# An antibody Fv against a bacterial cupin domain

The target is a bacterial protein annotated as an (S)-ureidoglycine aminohydrolase cupin domain-containing protein, and the sequence used here may be just one domain of it. The binding site combines strand residues with two loops that carry acidic side chains.

Target sequence: MNVKIPSVAGAANIDLKPIGQRDGADQGDPQVSAHTISNDGSIHVGVWECTPGGWPIVDRGDTEVASIVSGKGVITDADGAEQALVPGSVVTLPKGWSGRWDITETLRKVYVIVA

Starting Fv, with chains VH and VL: VH: QVQLPESGPRLVKPSETLSLTCSVSGEPIKNKTDAWTWIRQHPGKGLEWIGNIYVIGLKVYSPSLKTRLTISIDTSKNQFYLRLNSATAADTAVYYCARWARIGYSFYGPRHTFDVWGQGTTVTVSS VL: DIVMTQSPLSLPVTPGEPASISCRSSQSLLSWYGNSFLDWYLQKPGQSPQLLIYLASKRASGVPDRFSGSGSGTYFTLKISRVEAEDVGVYYCMQSKQFQVTFGQGTKVEIK

Predicted structure:
Amino acid sequence: MNVKIPSVAGAANIDLKPIGQRDGADQGDPQVSAHTISNDGSIHVGVWECTPGGWPIVDRGDTEVASIVSGKGVITDADGAEQALVPGSVVTLPKGWSGRWDITETLRKVYVIVA
Amino acid sequence: QVQLPESGPRLVKPSETLSLTCSVSGEPIKNKTDAWTWIRQHPGKGLEWIGNIYVIGLKVYSPSLKTRLTISIDTSKNQFYLRLNSATAADTAVYYCARWARIGYSFYGPRHTFDVWGQGTTVTVSS
Amino acid sequence: DIVMTQSPLSLPVTPGEPASISCRSSQSLLSWYGNSFLDWYLQKPGQSPQLLIYLASKRASGVPDRFSGSGSGTYFTLKISRVEAEDVGVYYCMQSKQFQVTFGQGTKVEIK
């Protein structure tokens, strides 16, 4: 059986496809670029980059694990607790989570989203 | 069946606060995925979105109204409210409440639409 | 802010005729998934608005199949294949790409 292993080498440096403004933006004009490594409908893996700006998350419908490759930002919970995002940060945004992202320096992440 | 009757004074004096209530029936206001919305329509004009509120307290207001506007929610009464300070004749309109319902979710985020509207209530701002 | 511009603003029709309304956005409404964050609403005379089309092309529950939506990105069309008397009213497009939604100016469809 020839099962393919989707991968990228050097996620920090690959070219990403422009997507446009981050859906639901309420601060700045955050522009998203991304590359899907794999997506089987249950697990989505990719590389994502966004310019400065911000948006809320209301009752997240899936779980995301993200590793920050470069840039800076802040994750703020619904109760106001903040968590800085810097290169090397690893965050889990569980299903049901509410809060917001605020990007202060163009940020690239490798993410896994589990439905 | 969800219904969204609007209520409140139909005549408001200039400089006073315009206050409206939307009473939600047919489901409780506890669903975190939906927002509860005010939209108005001036005489002979189109629809103007005023703002909305989520149960978690997130509020989104029209920039032209935000300095005078408060939207709030009381889940125990199953109601949400509009307060618009310093009313003028320009605030005369039919006011609707509407549900901003989450109709889907994908790993790219939620999708919403206005799936239920109230019947509307006319508010006149006049001496 | 994303500005929504409809054309025409007034559309007299005869029952049985087709009708077409366009809507243009000042920015792309595309999602990452390829759908567009564009709704169409109808406000019949004396009534509150009702949803017709969401995600540019999907009909809401109970909406007859004579209504169809098409388009992507910045340009969208609502078509009524054969207008019926009950279809009169004002049609609005609306974007939800941003957290702050905006409506088009409306297109009044009326029997000639």

Numbering runs sequentially along each chain and follows no antibody scheme. Binder residues are marked VH or VL, and unmarked residues belong to the target. All structures and effects on binding come from computational prediction, not from measurement.

In the starting model, VL meets the loop region from Gln21 to Gly24 and the nearby Ile19, Ala34 and Trp48. VH covers the stretch from Pro56 to Asp62 and reaches His44. Each step alters the best design so far and is compared with it.

## The light-chain loops around Asp23 and Gly24

Step 1 combines VH T33S + VL W32L + VL Q100P, and computed binding stays about level. In CDR-L1, VL Trp32 lies against Ile19, Ala34 and Trp48. The smaller leucine keeps Ile19, trades the others for Asp23 and Val32, and hydrogen-bonds to Asp23 through its backbone. VH Ser33 hydrogen-bonds to Asp59, which the threonine only touches, while VL position 100 has no steady contact either way. Gains and losses may cancel, and the starting design stays.

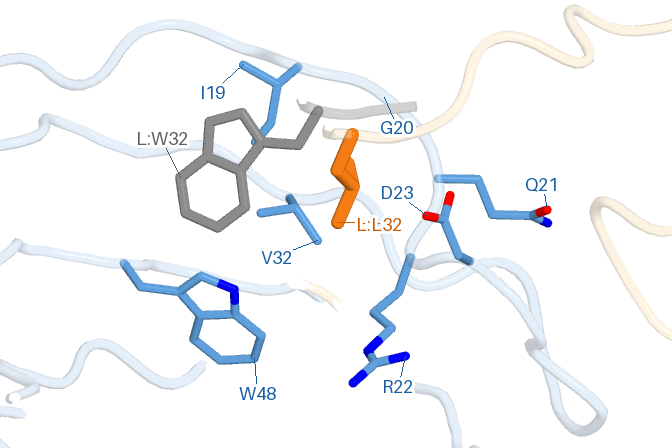
VL W32L near Ile19, Asp23, Val32 and Trp48, with the old side chain gray, the new one orange and target residues blue. The close-ups each come from a single predicted structure, whose polar contacts are dashed; only those that persist from model to model count as bonds in the text.

Step 2 tries VL F99Y alone, with little effect on the modelled interface. The CDR-L3 phenylalanine rests on Gly24 and Pro56, whereas the tyrosine rests on Asp26. Its added hydroxyl forms no hydrogen bond to the target, and the change is not kept.

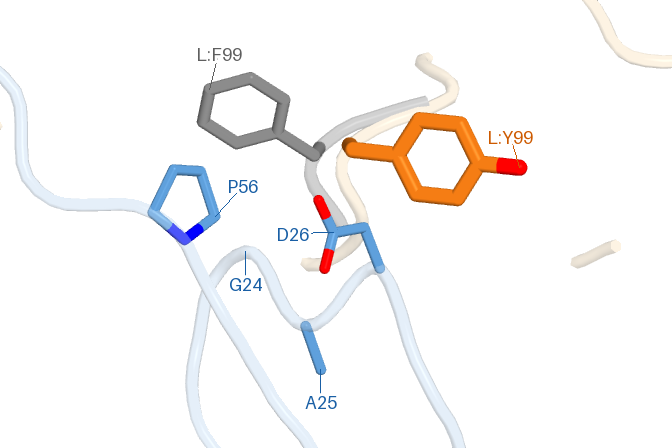
VL F99Y beside Gly24, Asp26 and Pro56.

Step 3 pairs VH L58F + VL F99Y, and predicted binding again holds steady. In CDR-H2, VH Phe58 retains the leucine's contact with Pro56 and extends to Val58. VL Tyr99 now touches Gly24 and Asp26 but still misses Pro56. The extra nonpolar contact brings no evident benefit, so the starting design remains.

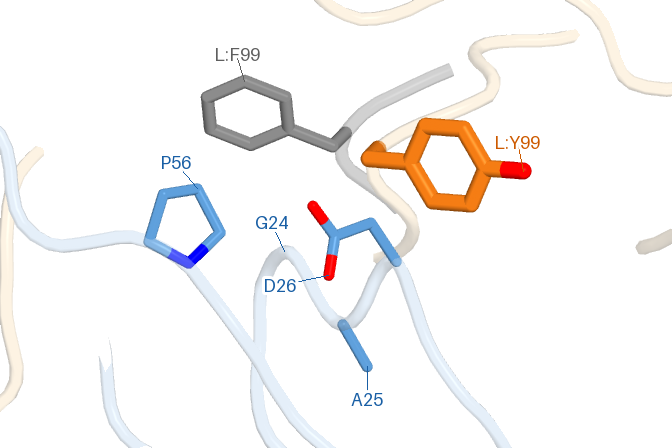
VL F99Y with Gly24, Ala25, Asp26 and Pro56.

In step 4, VH P110A + VL F37L + VL F99Q is predicted to boost binding. VL Gln99 keeps the phenylalanine's contacts with Gly24 and Pro56 and adds Asp26. It also hydrogen-bonds to the Gly24 backbone and pairs backbone to backbone with Ala25. VL Leu37 touches Asp23 as its predecessor does, and VH position 110 stays without steady contact, although nearby VH Phe107 gains a backbone hydrogen bond to Asp62.

A flexible amide plausibly suits this loop's exposed backbone better than either aromatic ring, but the step does not isolate it. All three changes are carried forward.

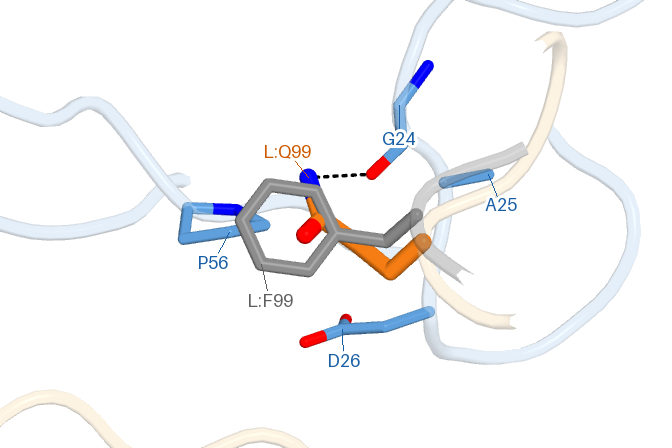
VL F99Q against Gly24, Ala25, Asp26 and Pro56.

## CDR-H3 beside His44 and Asp62

Step 5 introduces VH F107L + VH Y108G, and the modelled interface improves. VH Leu107 keeps His44 and the backbone bond to Asp62, giving up the phenylalanine's contacts with Tyr111 and Ile113. VH Gly108 loses the tyrosine's hydrogen bond and packing with His44, but its backbone bonds to Arg22. Meanwhile VL Trp32 gains a backbone bond to Asp23, and VL Leu37 loses touch with that residue.

Less bulk and glycine's flexibility may let the loop settle into better backbone interactions. Both changes join the best design so far.

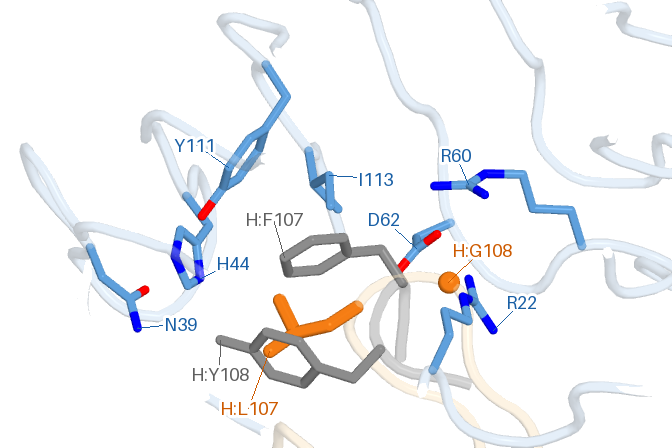
VH F107L + VH Y108G among Arg22, His44, Asp62, Tyr111 and Ile113.

With VH T33Y + VH Y105W in step 6, computed binding hardly moves. VH Tyr33 touches Asp59 just as threonine does. VH Trp105 covers Arg60, Gly61 and Asp62 like the tyrosine it replaces, and adds a hydrogen bond to Asp62. However, VH Leu107 loses its own bond to Asp62, which may offset the gain. Neither change is retained.

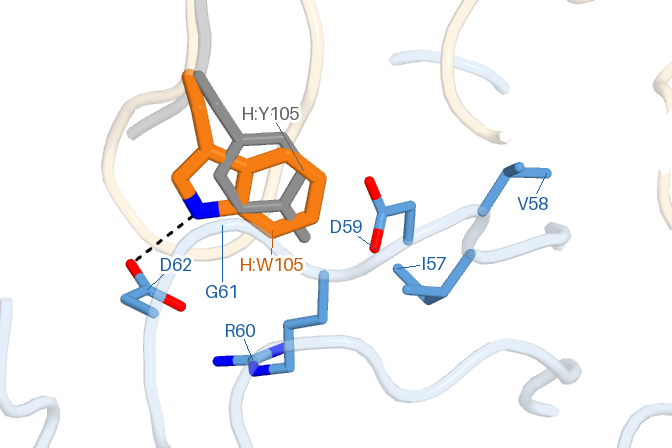
VH Y105W over Arg60, Gly61 and Asp62.

## The contacts at Gln21 and His44

Step 7 makes the single change VL Q98R, and computed binding goes up. The CDR-L3 glutamine offers only a hydrogen bond to Gln21. Arginine preserves it, lies along Gln21 and Ala25, and reaches the Gly28 backbone with another hydrogen bond. Around it, VL Gln27 now bonds to Gln21 and VL Gln99 touches Ala25.

Here the credit belongs to one change, which is kept. No salt bridge appears, so the likely advantage is arginine's length and its ability to donate hydrogen bonds across the loop.

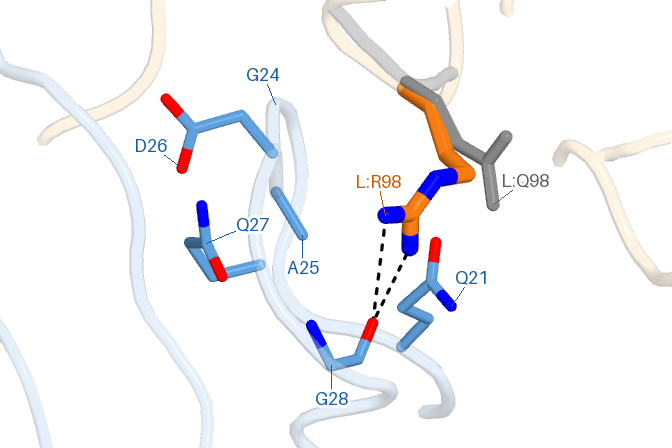
VL Q98R alongside Gln21, Ala25 and Gly28.

Step 8 restores a ring with VH L107F, leaving predicted binding essentially unchanged. Both side chains touch His44, both backbones bond to Asp62, and VL Trp32 picks up a contact with His44. This suggests that the gain in step 5 owes more to VH Gly108 than to the leucine. VH Leu107 stays.

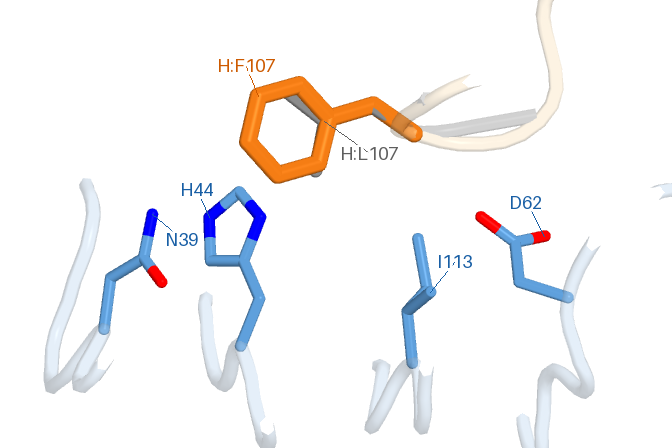
VH L107F near Asn39, His44, Asp62 and Ile113.

Step 9 tests VH L107D, and the modelled interface is neither better nor worse. Aspartate replaces packing against His44 with a hydrogen bond and keeps the backbone bond to Asp62, while VL Trp32 again reaches His44. The new negative charge sits close to Asp62, so repulsion may cancel the polar gain. Leucine is kept, though the position evidently tolerates quite different chemistry.

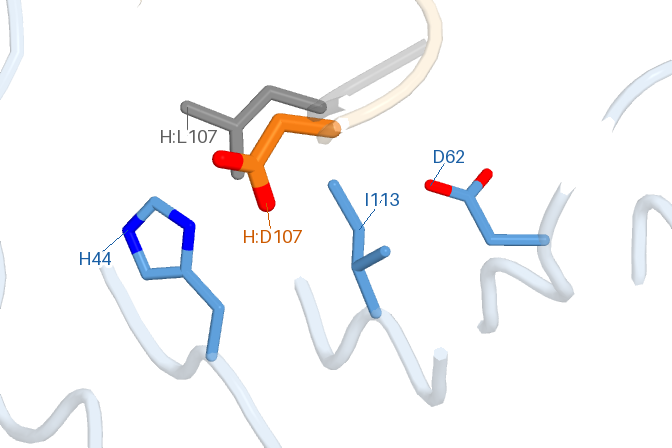
VH L107D beside His44 and Asp62.

## CDR-L3 and its neighbours along Gln21 to Asp29

In step 10, VL K97L + VL R98Y is predicted to diminish binding. VL Lys97 forms a salt bridge with Asp23 and a hydrogen bond to the Gln21 backbone. Leucine can supply neither, although it touches both residues and keeps the backbone pairing with Gly24. VL Tyr98 bonds to Gln21 and Asp29 but lacks arginine's link to Gly28. The bonds from VL Gln27 to Gln21 and from VL Trp32 to Asp23 also vanish.

Removing two positive charges beside an acidic loop is a plausible cause, and the pair is set aside.

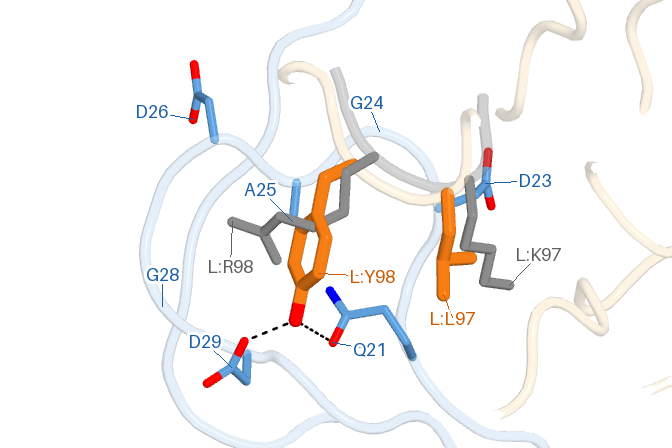
VL K97L + VL R98Y near Gln21, Asp23, Gly28 and Asp29.

Step 11 brings VH Y105I + VL W32M + VL K97N, and computed binding goes down sharply. The changes remove the ring lying over Arg60 to Asp62, the indole against Ile19, Ala34, Trp48 and Tyr111, and the charge paired with Asp23. The variant cannot be placed reliably on the target, so its contacts cannot show which loss matters most. It is dropped.

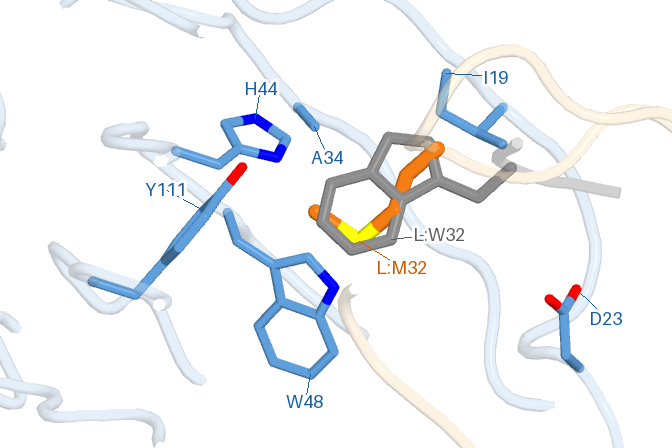
VL W32M with Ile19, Ala34, Trp48 and Tyr111.

With VL Y33P + VL K97R in step 12, the modelled interface deteriorates. VL Arg97 still bonds to Gln21 and Gly24, but its salt bridge goes to Asp29 instead of Asp23. VL Pro33 sits against Asp23, which the tyrosine only grazes. CDR-L1 rearranges its contacts: VL Trp32 exchanges its backbone bond to Asp23 for one to Gln21, and VL Gln27 loses its bond to Gln21.

The position of the charge may matter as much as its presence, although proline's rigidity could also be responsible. Neither change is kept.

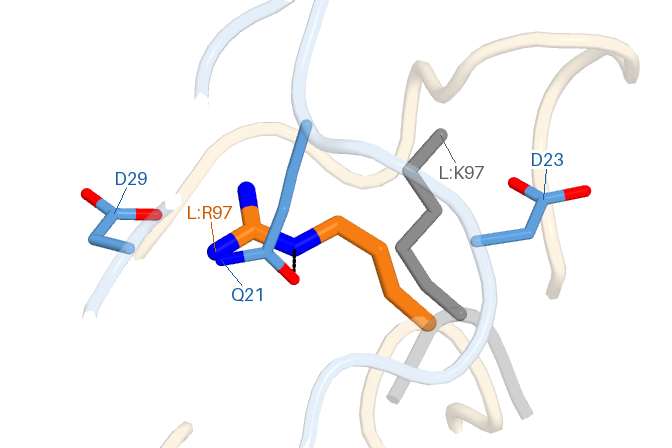
VL K97R among Gln21, Asp23 and Asp29.

Step 13 combines VH I56F + VH L107S + VL R98Y, and predicted binding falls steeply. VH Phe56 keeps the isoleucine's contact with Val58. VH Ser107 hydrogen-bonds to His44, much like the tolerated aspartate, and retains the backbone bond to Asp62. VL Tyr98 merely touches Gln21, losing arginine's hydrogen bonds and its contact with Ala25. As in step 10, the supporting bonds from VL Gln27 and VL Trp32 disappear.

That repetition points toward the loss of arginine without proving it. The best design so far stands.

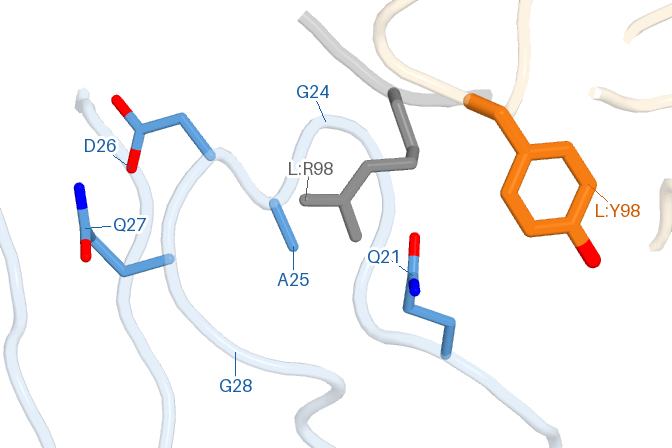
VL R98Y beside Gln21, Ala25 and Gly28.

## The heavy chain along Val58 to Asp62

Step 14 applies VH Y105F + VH G109H, and computed binding is much the same. VH Phe105 covers Arg60, Gly61 and Asp62 as tyrosine does, so the hydroxyl appears dispensable. VH His109 rests against Arg22 and Asp23, where glycine only brushes Arg22. VL Leu37 and VL Lys97 gain packing with Asp23, but VL Gln27 loses its bond to Gln21. The pair is not carried forward.

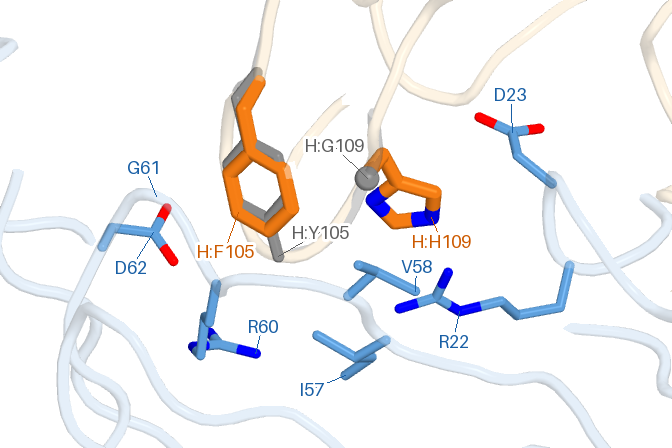
VH Y105F + VH G109H with Arg22, Asp23, Arg60, Gly61 and Asp62.

Step 15, VH R102I + VH Y105D + VL R98H, is predicted to diminish binding greatly. VH Arg102 hydrogen-bonds to the backbone of Val58 and Asp59, which an isoleucine side chain cannot do. Neither VH Ile102 nor VH Asp105 holds a steady contact, and VH Leu107 and VH Gly108 lose bonds too. The shorter VL His98 engages Ala25 and Asp26 but leaves Gln21 and Gly28.

Both chains suffer, perhaps partly because the Fv becomes more negative against acidic loops. All three changes are discarded.

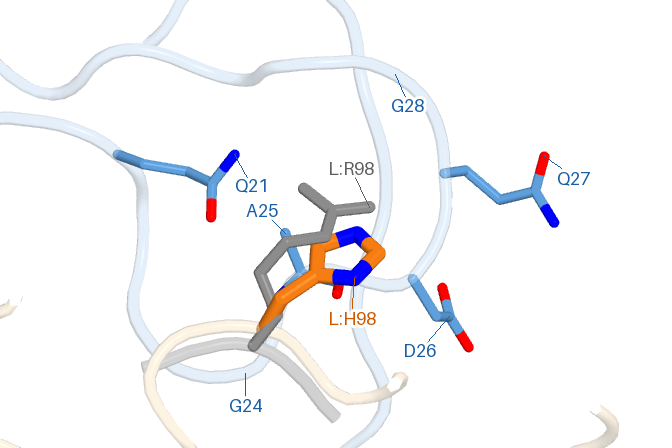
VL R98H near Gln21, Ala25, Asp26 and Gly28.

In step 16, VH Y105W + VH L107G + VL Y33D leaves the modelled interface about as favorable as before. VH Trp105 keeps the tyrosine's contacts, adds Ile57 and hydrogen-bonds to Asp62. VH Gly107 gives up His44 and Asp62, while VL Asp33 has no steady partner. Asp23 gains a salt bridge with VH Arg111 and a hydrogen bond with VL Ser31, but loses its bond to VL Trp32. These exchanges seem to balance, and none of the changes is adopted.

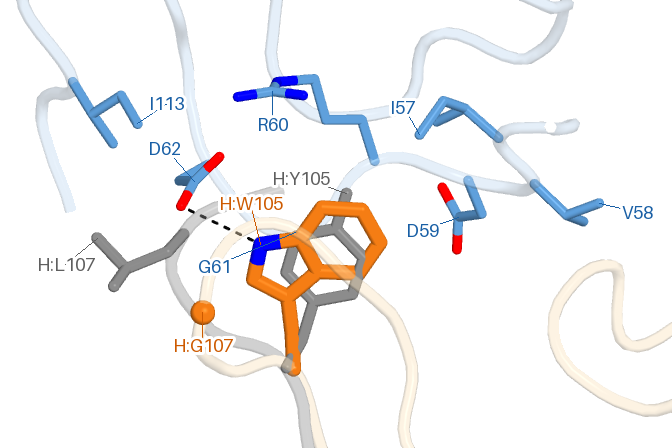
VH Y105W + VH L107G around Ile57, Arg60, Gly61 and Asp62.

Step 17 pairs VH Y54D + VH R102K, and computed binding drops a long way. VH Asp54 scarcely reaches Val58, against which the tyrosine rests. VH Lys102 keeps the positive charge but loses arginine's bonds to the Val58 and Asp59 backbone. VH Ile56 also lets go of Val58, and VH Tyr105 of Arg60 and Gly61.

Arginine's broad guanidinium group may be needed to span this backbone, though placing an acid beside hydrophobic Val58 could contribute as well. The pair is not kept.

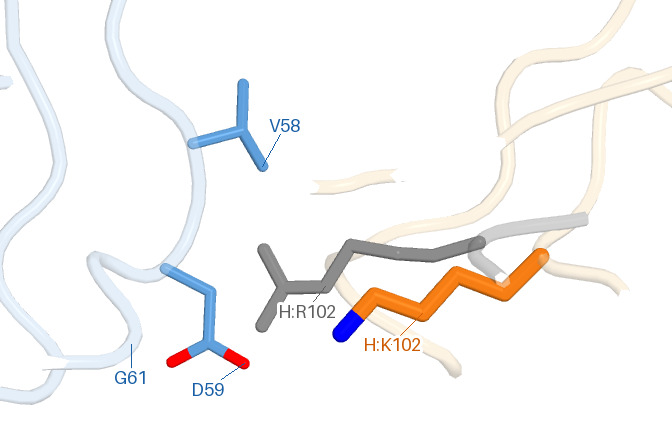
VH R102K beside Val58, Asp59 and Gly61.

## The whole interface

The best design overall is the one reached in step 7. It carries VH F107L + VH Y108G + VH P110A + VL F37L + VL Q98R + VL F99Q. Its predicted binding is far better than that of the starting Fv, and its interface is modelled with confidence.

Final sequence: VH: QVQLPESGPRLVKPSETLSLTCSVSGEPIKNKTDAWTWIRQHPGKGLEWIGNIYVIGLKVYSPSLKTRLTISIDTSKNQFYLRLNSATAADTAVYYCARWARIGYSLGGARHTFDVWGQGTTVTVSS VL: DIVMTQSPLSLPVTPGEPASISCRSSQSLLSWYGNSLLDWYLQKPGQSPQLLIYLASKRASGVPDRFSGSGSGTYFTLKISRVEAEDVGVYYCMQSKRQQVTFGQGTKVEIK

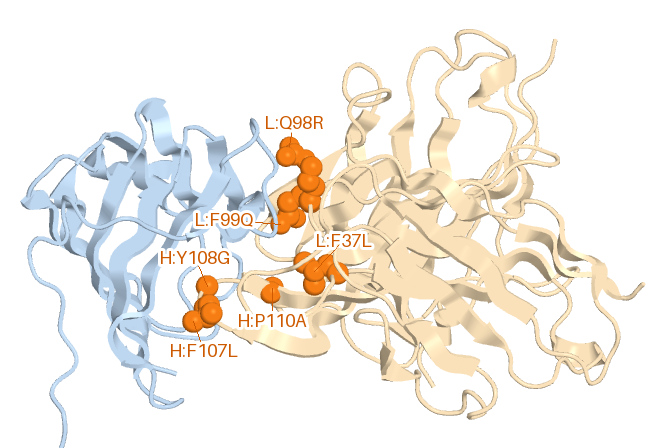
The final complex, with the target pale blue, the binder pale orange and side chains that differ from the start as orange spheres.

Along Gln21 to Gly28, the predictions favor long, polar side chains in CDR-L3: lysine at VL 97 for Asp23, arginine at VL 98 for Gln21 and Gly28, and glutamine at VL 99 for the loop backbone. Only the arginine's benefit is isolated by a single change. VL Trp32 covers the hydrophobic patch around Ile19 and Trp48, although leucine is tolerated there in one combination.

Along Pro56 to Asp62, they favor nonpolar contact from CDR-H2, arginine at VH 102 to bond with the backbone, and an aromatic ring at VH 105, whether tyrosine, phenylalanine or tryptophan. Glycine at VH 108 appears to help through backbone bonds to Arg22 and Asp62, while VH 107 is permissive.

The predictions argue against replacing VL Lys97, VL Arg98 or VH Arg102, even with a similar charge in the cases tried, and against losing the rings at VH 54 and VH 105. These cautions all come from combined changes, so each residue's share is uncertain. Extra bulk alone brings no computed gain, and the favored design instead places hydrogen-bond donors within reach of the target's loop backbones.